# Substitutions in a minibinder against a DUF2203 domain-containing protein

The target is a bacterial DUF2203 domain-containing protein.

Target sequence: MYEHEHAFMAQIVPCGEPRVFTLAEARALMPLILKITTAAHKRLEPLRTQLQENLLSEGTAESVEEEYRSIVQDWIGKLQRLGVTASNLWVVHFDTGDGHLCWRFPELRISSYHYYDDCEHGRRALDEYIELFQPDWA

Starting binder: MSELERRLERLYRELNRAFGRVLEELERMVREAEERGDEETARRIKRFFRAVFLFQILFAFKYTDYRIAAEARRRQ

Folding the sequences together gives this model.
Amino acid sequence: MYEHEHAFMAQIVPCGEPRVFTLAEARALMPLILKITTAAHKRLEPLRTQLQENLLSEGTAESVEEEYRSIVQDWIGKLQRLGVTASNLWVVHFDTGDGHLCWRFPELRISSYHYYDDCEHGRRALDEYIELFQPDWA
Amino acid sequence: MSELERRLERLYRELNRAFGRVLEELERMVREAEERGDEETARRIKRFFRAVFLFQILFAFKYTDYRIAAEARRRQ
């Protein structure tokens, strides 16, 4: 009775397209990603003020947490629908098949690259990586 | 990005991961208390969870402010 369950799991597609990107494809999405991210950052601005003025107030604490989580989850969801991921707040990854193109708000351009397991210590300037290794996705 | 800026980013990511580990454990502890029917313990742990999460949010705002200022300075 579980054969259709296995077929169901194989048919599950993440919201949006979990895609491998070329640099050109990632760059084409950047105006939209900038727009989405800037809007989310702007939505958080009143919470920033509210938290800083009322850090120890329990009533403020609950409302700030709920709204912060909602705004950030909405941002993550919009990125996921484009096939990109958030690795941290305001940090966006594009999968290239052998690693990630990395964009960090408020950078104007995608400026770094790292292999899948090398995010923290192996992040490289994108132009230097391309020049050195000439990857097929560039 | 300067070497000091890269070190600060690394430290912030380490701090954020530590917050995440603590928050995950606190959620597990809440579930354990609820499964036992110990609503008082669950309520107390939820309150602590919220306090920890608010500090994580505060540091996210502070790091974002730093990033914005650093990027603006680079464009000059």

All structures and binding effects described here are computational predictions, not experimental measurements.

## F61W and I68E

Both substitutions fall in the binder's second helix, where Phe61 nestles among target Leu44, Leu47, Arg48, Leu51 and Tyr68, and Ile68 rests against target Phe105 and Pro106. The pair is predicted to impair binding severely, and the starting design remains the running best. The mutant cannot be placed reliably on the target. A bulkier ring may crowd one site, or a charge may disrupt the other, nonpolar one.

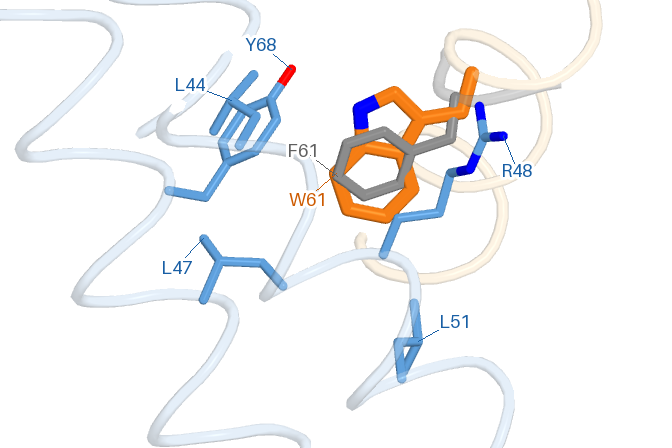
F61W beside target Leu44, Leu47, Arg48, Leu51 and Tyr68, with the old side chain gray, the new one orange and target residues blue. Here and below, any dashes link polar atoms that lie close in one sampled model; only those that persist from model to model count as bonds in the text.

## L54R

Binder Leu54, also in the second helix, contacts target Leu51, Ala61 and Val64. With arginine there, the modelled interaction gets stronger, and L54R joins the running best. Arg54 forms a salt bridge with target Glu65, which probably outweighs the lost nonpolar contacts.

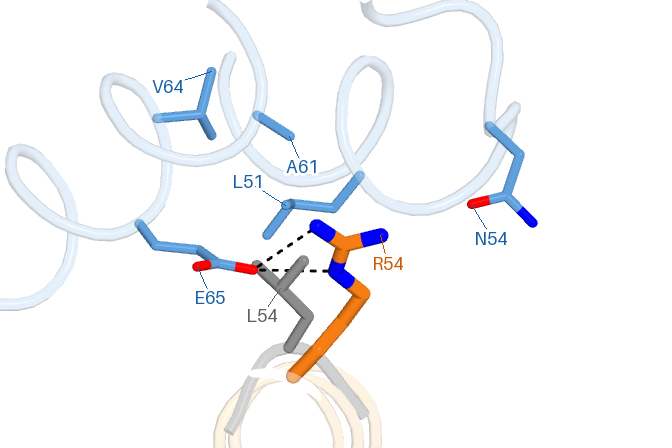
L54R with target Leu51, Ala61, Val64 and Glu65.

## E9D, R13K and T64A

In the binder's first helix, Glu9 forms salt bridges with target Arg104 and Arg123, while Arg13 sits near the like-charged Arg123. In the second, Thr64 hydrogen-bonds to target Trp90 and touches Phe105. This mutant underperforms badly in silico and is dropped. Asp9 bridges only to Arg123, Lys13 retains the charge conflict, and Ala64 trades its aromatic neighbors for target Leu89. Either shortened side chain, at 9 or 64, could contribute to the loss.

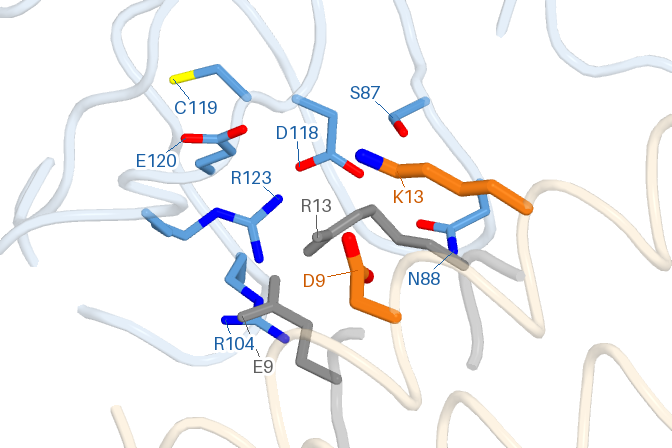
R13K and E9D near target Arg104, Glu120 and Arg123.

## R54L and L58E

Binder Arg54 pairs with target Glu65, and Leu58, a helical turn away, grazes target Leu51 and Gln52. The modelled interaction becomes much weaker, so neither substitution is kept. Both new side chains only brush the target. The salt bridge is gone, and a carboxylate beside target Leu51 may add to the cost.

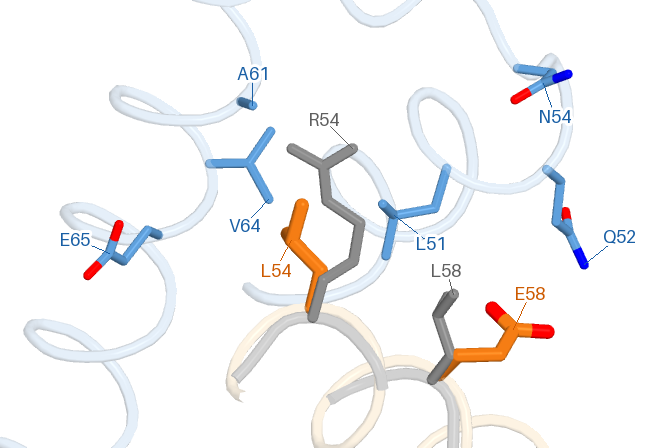
R54L and L58E with target Leu51, Gln52, Val64 and Glu65.

## E9D and I57Q

Binder Glu9 engages target Arg104 and Arg123, and Ile57 in the second helix lies against target Leu51 and Tyr68. Together the substitutions are predicted to impair binding, leaving the running best unchanged. Asp9 keeps the salt bridges and Gln57 keeps the same neighbors, so the contacts do not explain the decline.

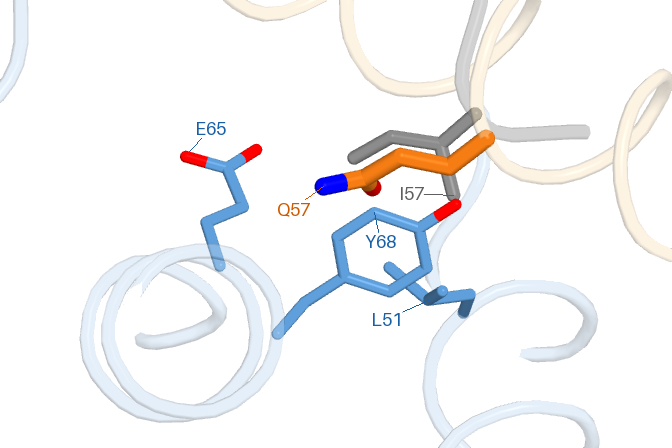
I57Q with target Leu51, Glu65 and Tyr68.

## I45V, F53A and I57Q

Along the binder's second helix, Ile45 has no lasting target contact, Phe53 leans on target Glu65 and Arg69, and Ile57 meets target Leu51 and Tyr68. The mutant outperforms the running best in silico, and all three substitutions are carried forward. Val45 stays off the interface, Ala53 still touches Glu65, and Gln57 contacts Tyr68 and hydrogen-bonds to the Glu65 backbone. Binder Leu58 also settles against target Gln52 and Leu55. Removing the ring at 53 may let the helix seat better, although no substitution is isolated.

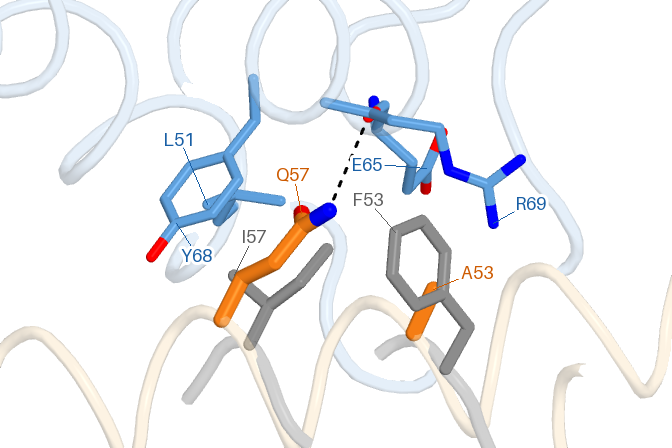
I57Q and F53A with target Leu51, Glu65, Tyr68 and Arg69.

## E24R, R54L and Q57M

Glu24, in the binder's first helix, skims target His6. Arg54 now bonds to target Glu65 and the backbone of target Asn54 and Ser57, while Gln57 contacts Glu65 and Tyr68. The modelled interaction weakens, and the mutant is set aside. Arg24 reaches target Met9, Leu54 touches target Leu51 and Ala61, and Met57 lies along target Val64, Glu65 and Tyr68. Losing the polar bonds of Arg54 is a plausible cause, given the earlier gain from L54R alone.

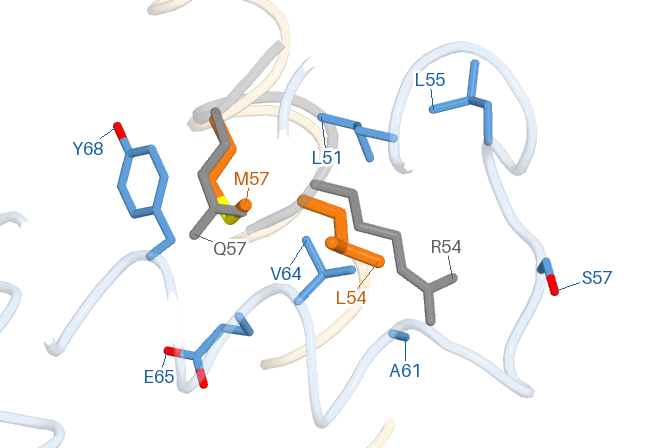
R54L and Q57M with target Leu51, Ser57, Ala61, Glu65 and Tyr68.

## R13D and Q57M

Binder Arg13 hydrogen-bonds to the backbone of target Cys119 but lies near the positive Arg123, and Gln57 sits against target Glu65 and Tyr68. These substitutions are predicted to improve binding, and both enter the running best. Asp13 replaces the charge conflict with salt bridges to target Arg104 and Arg123. Met57 gives up a backbone hydrogen bond but adds target Leu51. Better charge matching and nonpolar contact may both help.

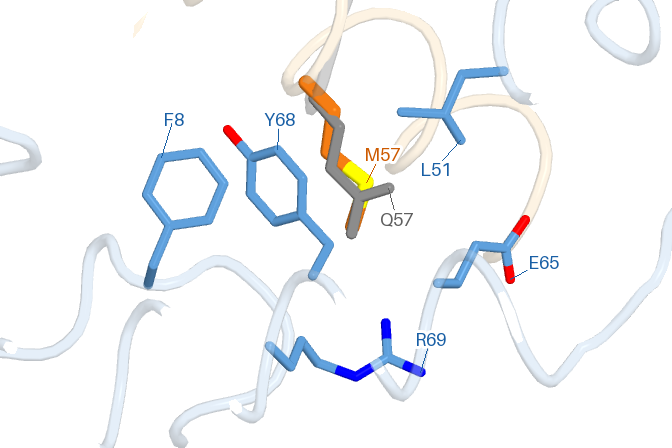
Q57M with target Phe8, Leu51, Glu65 and Tyr68.

## N16V, R50T and M57E

Asn16, in the binder's first helix, touches target Met9. In the second, Arg50 bonds to target Glu65 and the Thr60 backbone, and Met57 spans target Leu51, Glu65 and Tyr68. In silico the mutant falls far below the running best and is discarded. The binder shifts, with Val16 meeting target Asn88, Thr50 disengaging and Glu57 retaining only Tyr68. Removing a positive charge and adding a negative one near Glu65 probably disturbs this patch.

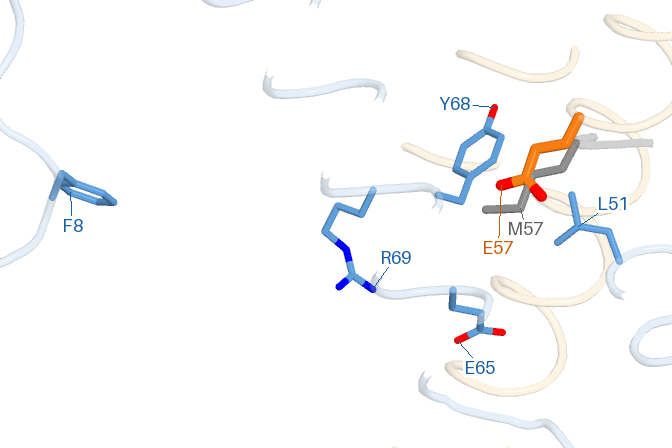
M57E with target Leu51, Glu65, Tyr68 and Arg69.

## Y63F

Tyr63, in the binder's second helix, rests against target Arg104. Removing its hydroxyl leaves predicted binding essentially unchanged, and tyrosine is retained. Phe63 makes no consistent target contact, while binder Arg67 gains a hydrogen bond to the target Leu89 backbone. The hydroxyl appears dispensable.

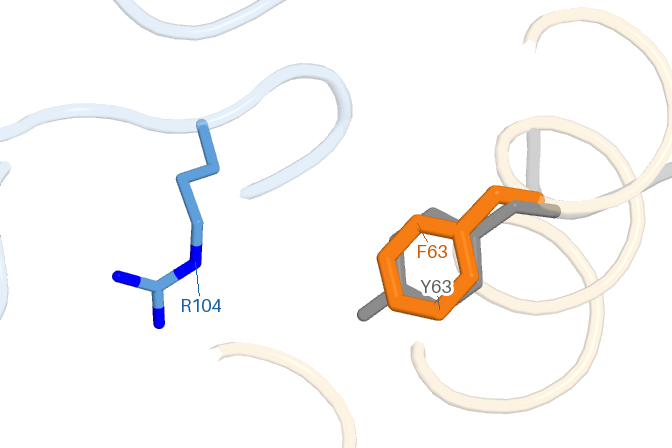
Y63F beside target Arg104.

## Y12W and E27Y

In the binder's first helix, Tyr12 grazes target Arg104, and Glu27 contacts target His4 and His6. The modelled interaction is about as strong as before, so the running best stands. Trp12 remains marginal and Tyr27 leaves the histidines. These contacts may matter little, or a new salt bridge from binder Lys46 to target Glu62 may compensate.

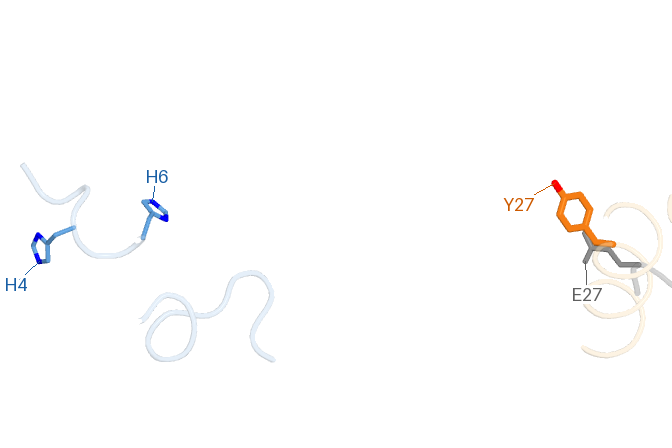
E27Y with target His4 and His6.

## R17H and R75M

Binder Arg17 forms a salt bridge with target Glu120, and Arg75, near the C-terminus, touches target Leu108. The mutant performs on a par with the running best in silico and is not adopted. His17 only brushes Glu120, while Met75 preserves the Leu108 contact. Neither positive charge seems essential.

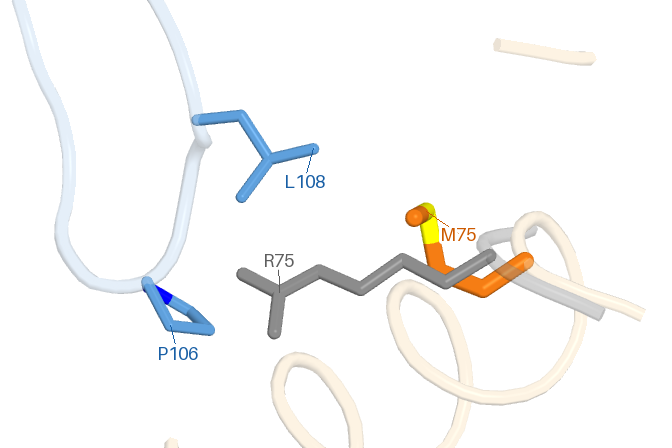
R75M with target Pro106 and Leu108.

## R50G and R54L

Binder Arg50 and Arg54 both form salt bridges with target Glu65. Replacing them is predicted to impair binding sharply, and both arginines stay. Gly50 makes only glancing contact, and Leu54 lies against target Leu51, Ala61, Val64 and Glu65. Nonpolar contact apparently cannot replace the charge pairing, and glycine may also destabilize the helix.

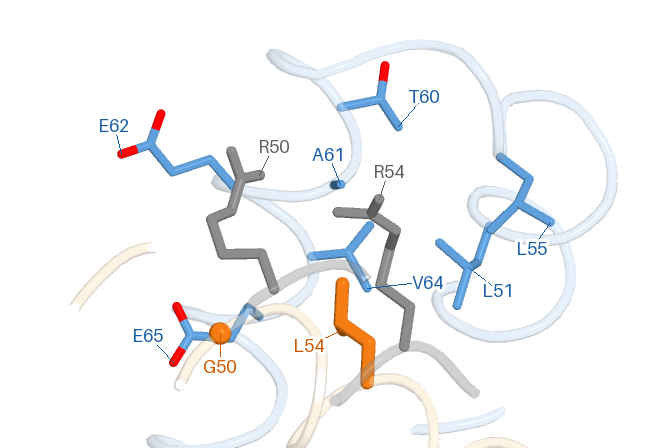
R54L and R50G with target Leu51, Thr60, Glu62 and Glu65.

## E9R

Binder Glu9 pairs with target Arg104, though it also lies near target Glu107. Reversing its charge weakens the modelled interaction, so glutamate is kept. Arg9 sits close to target Arg104 and Arg123, and binder Asp13 loses its bridge to Arg123. Repulsion within this basic patch is the likely reason.

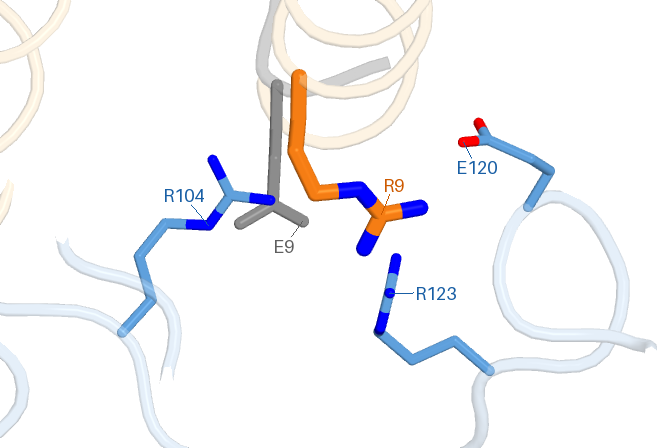
E9R with target Arg104, Glu120 and Arg123.

## E9M, L23Q and F61N

Binder Glu9 bridges to target Arg104, Leu23 in the first helix touches target Ala7, and Phe61 sits among target Leu44, Arg48 and Tyr68. The mutant underperforms by a wide margin in silico and is not carried forward. Met9 contacts target Arg104 and Arg123 without charge pairing, Gln23 disengages, and Asn61 hydrogen-bonds to Arg48 and Tyr68 but loses Leu44. The new bonds probably cannot repay the lost salt bridge and nonpolar contacts.

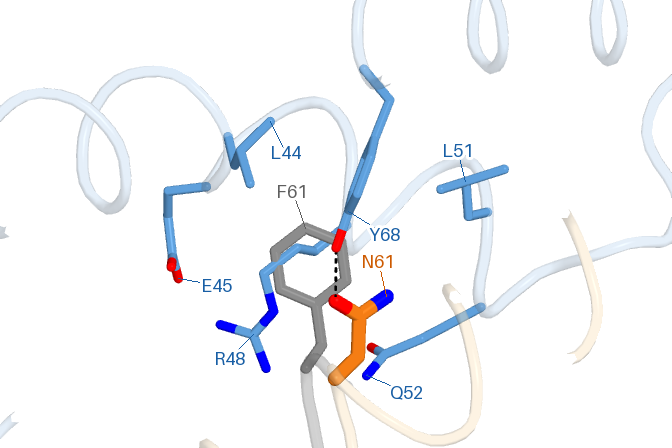
F61N with target Leu44, Arg48, Leu51 and Tyr68.

## R50E and L58I

Binder Arg50 engages target Thr60, Glu62 and Glu65, and Leu58 contacts target Leu51, Gln52 and Leu55. The pair is predicted to impair binding, and the running best is retained. Glu50 faces the like charges of Glu62 and Glu65, while Ile58 loses Gln52. Repulsion is the likelier cause, though the effects are not separated.

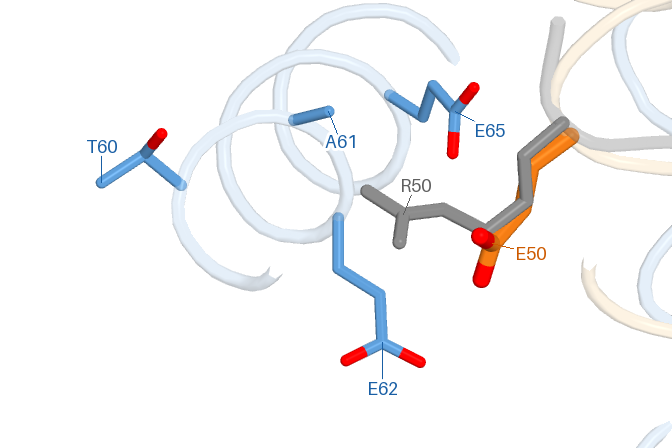
R50E with target Thr60, Glu62 and Glu65.

## Final design

The best design overall is the mutant produced by R13D and Q57M. Relative to the start, it carries R13D, I45V, F53A, L54R and I57M. It far outperforms the starting binder in silico, and its interface is predicted with confidence.

Final binder: MSELERRLERLYDELNRAFGRVLEELERMVREAEERGDEETARRVKRFFRAVARFQMLFAFKYTDYRIAAEARRRQ

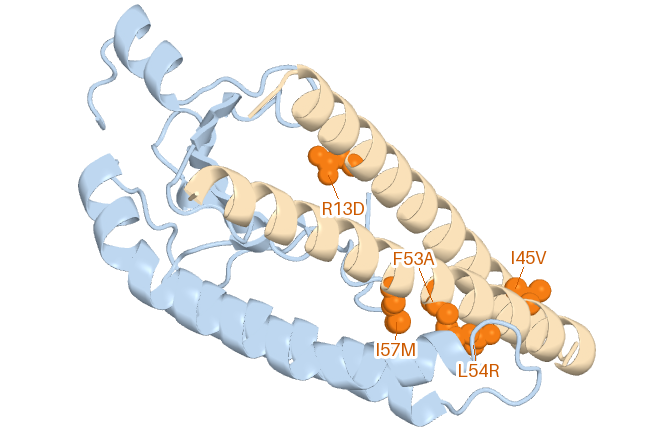
The final complex, with the target pale blue, the binder pale orange and side chains that differ from the start as orange spheres.

## What the predictions favor

The predictions favor charge matching at two patches. Binder positions 50 and 54 suit arginines that reach target Glu65, while positions 9 and 13 suit acidic side chains facing target Arg104 and Arg123. Single substitutions directly support Arg54 over leucine and Glu9 over arginine.

The remaining preferences rest on combined substitutions. The surface around target Leu44, Leu51 and Tyr68 appears to suit binder Met57, Leu58 and Phe61, with alanine accommodated at 53. Binder Thr64 and Ile68 cover target Trp90, Phe105 and Pro106. Binder positions 12, 17, 27, 63 and 75 tolerate the changes tried.

The predictions argue against positive charge at binder position 9, negative charge at 50, and loss of either arginine facing target Glu65. More tentatively, they disfavor acidic residues at 57, 58 and 68, and replacing binder Phe61 with a bulkier ring or a small polar side chain.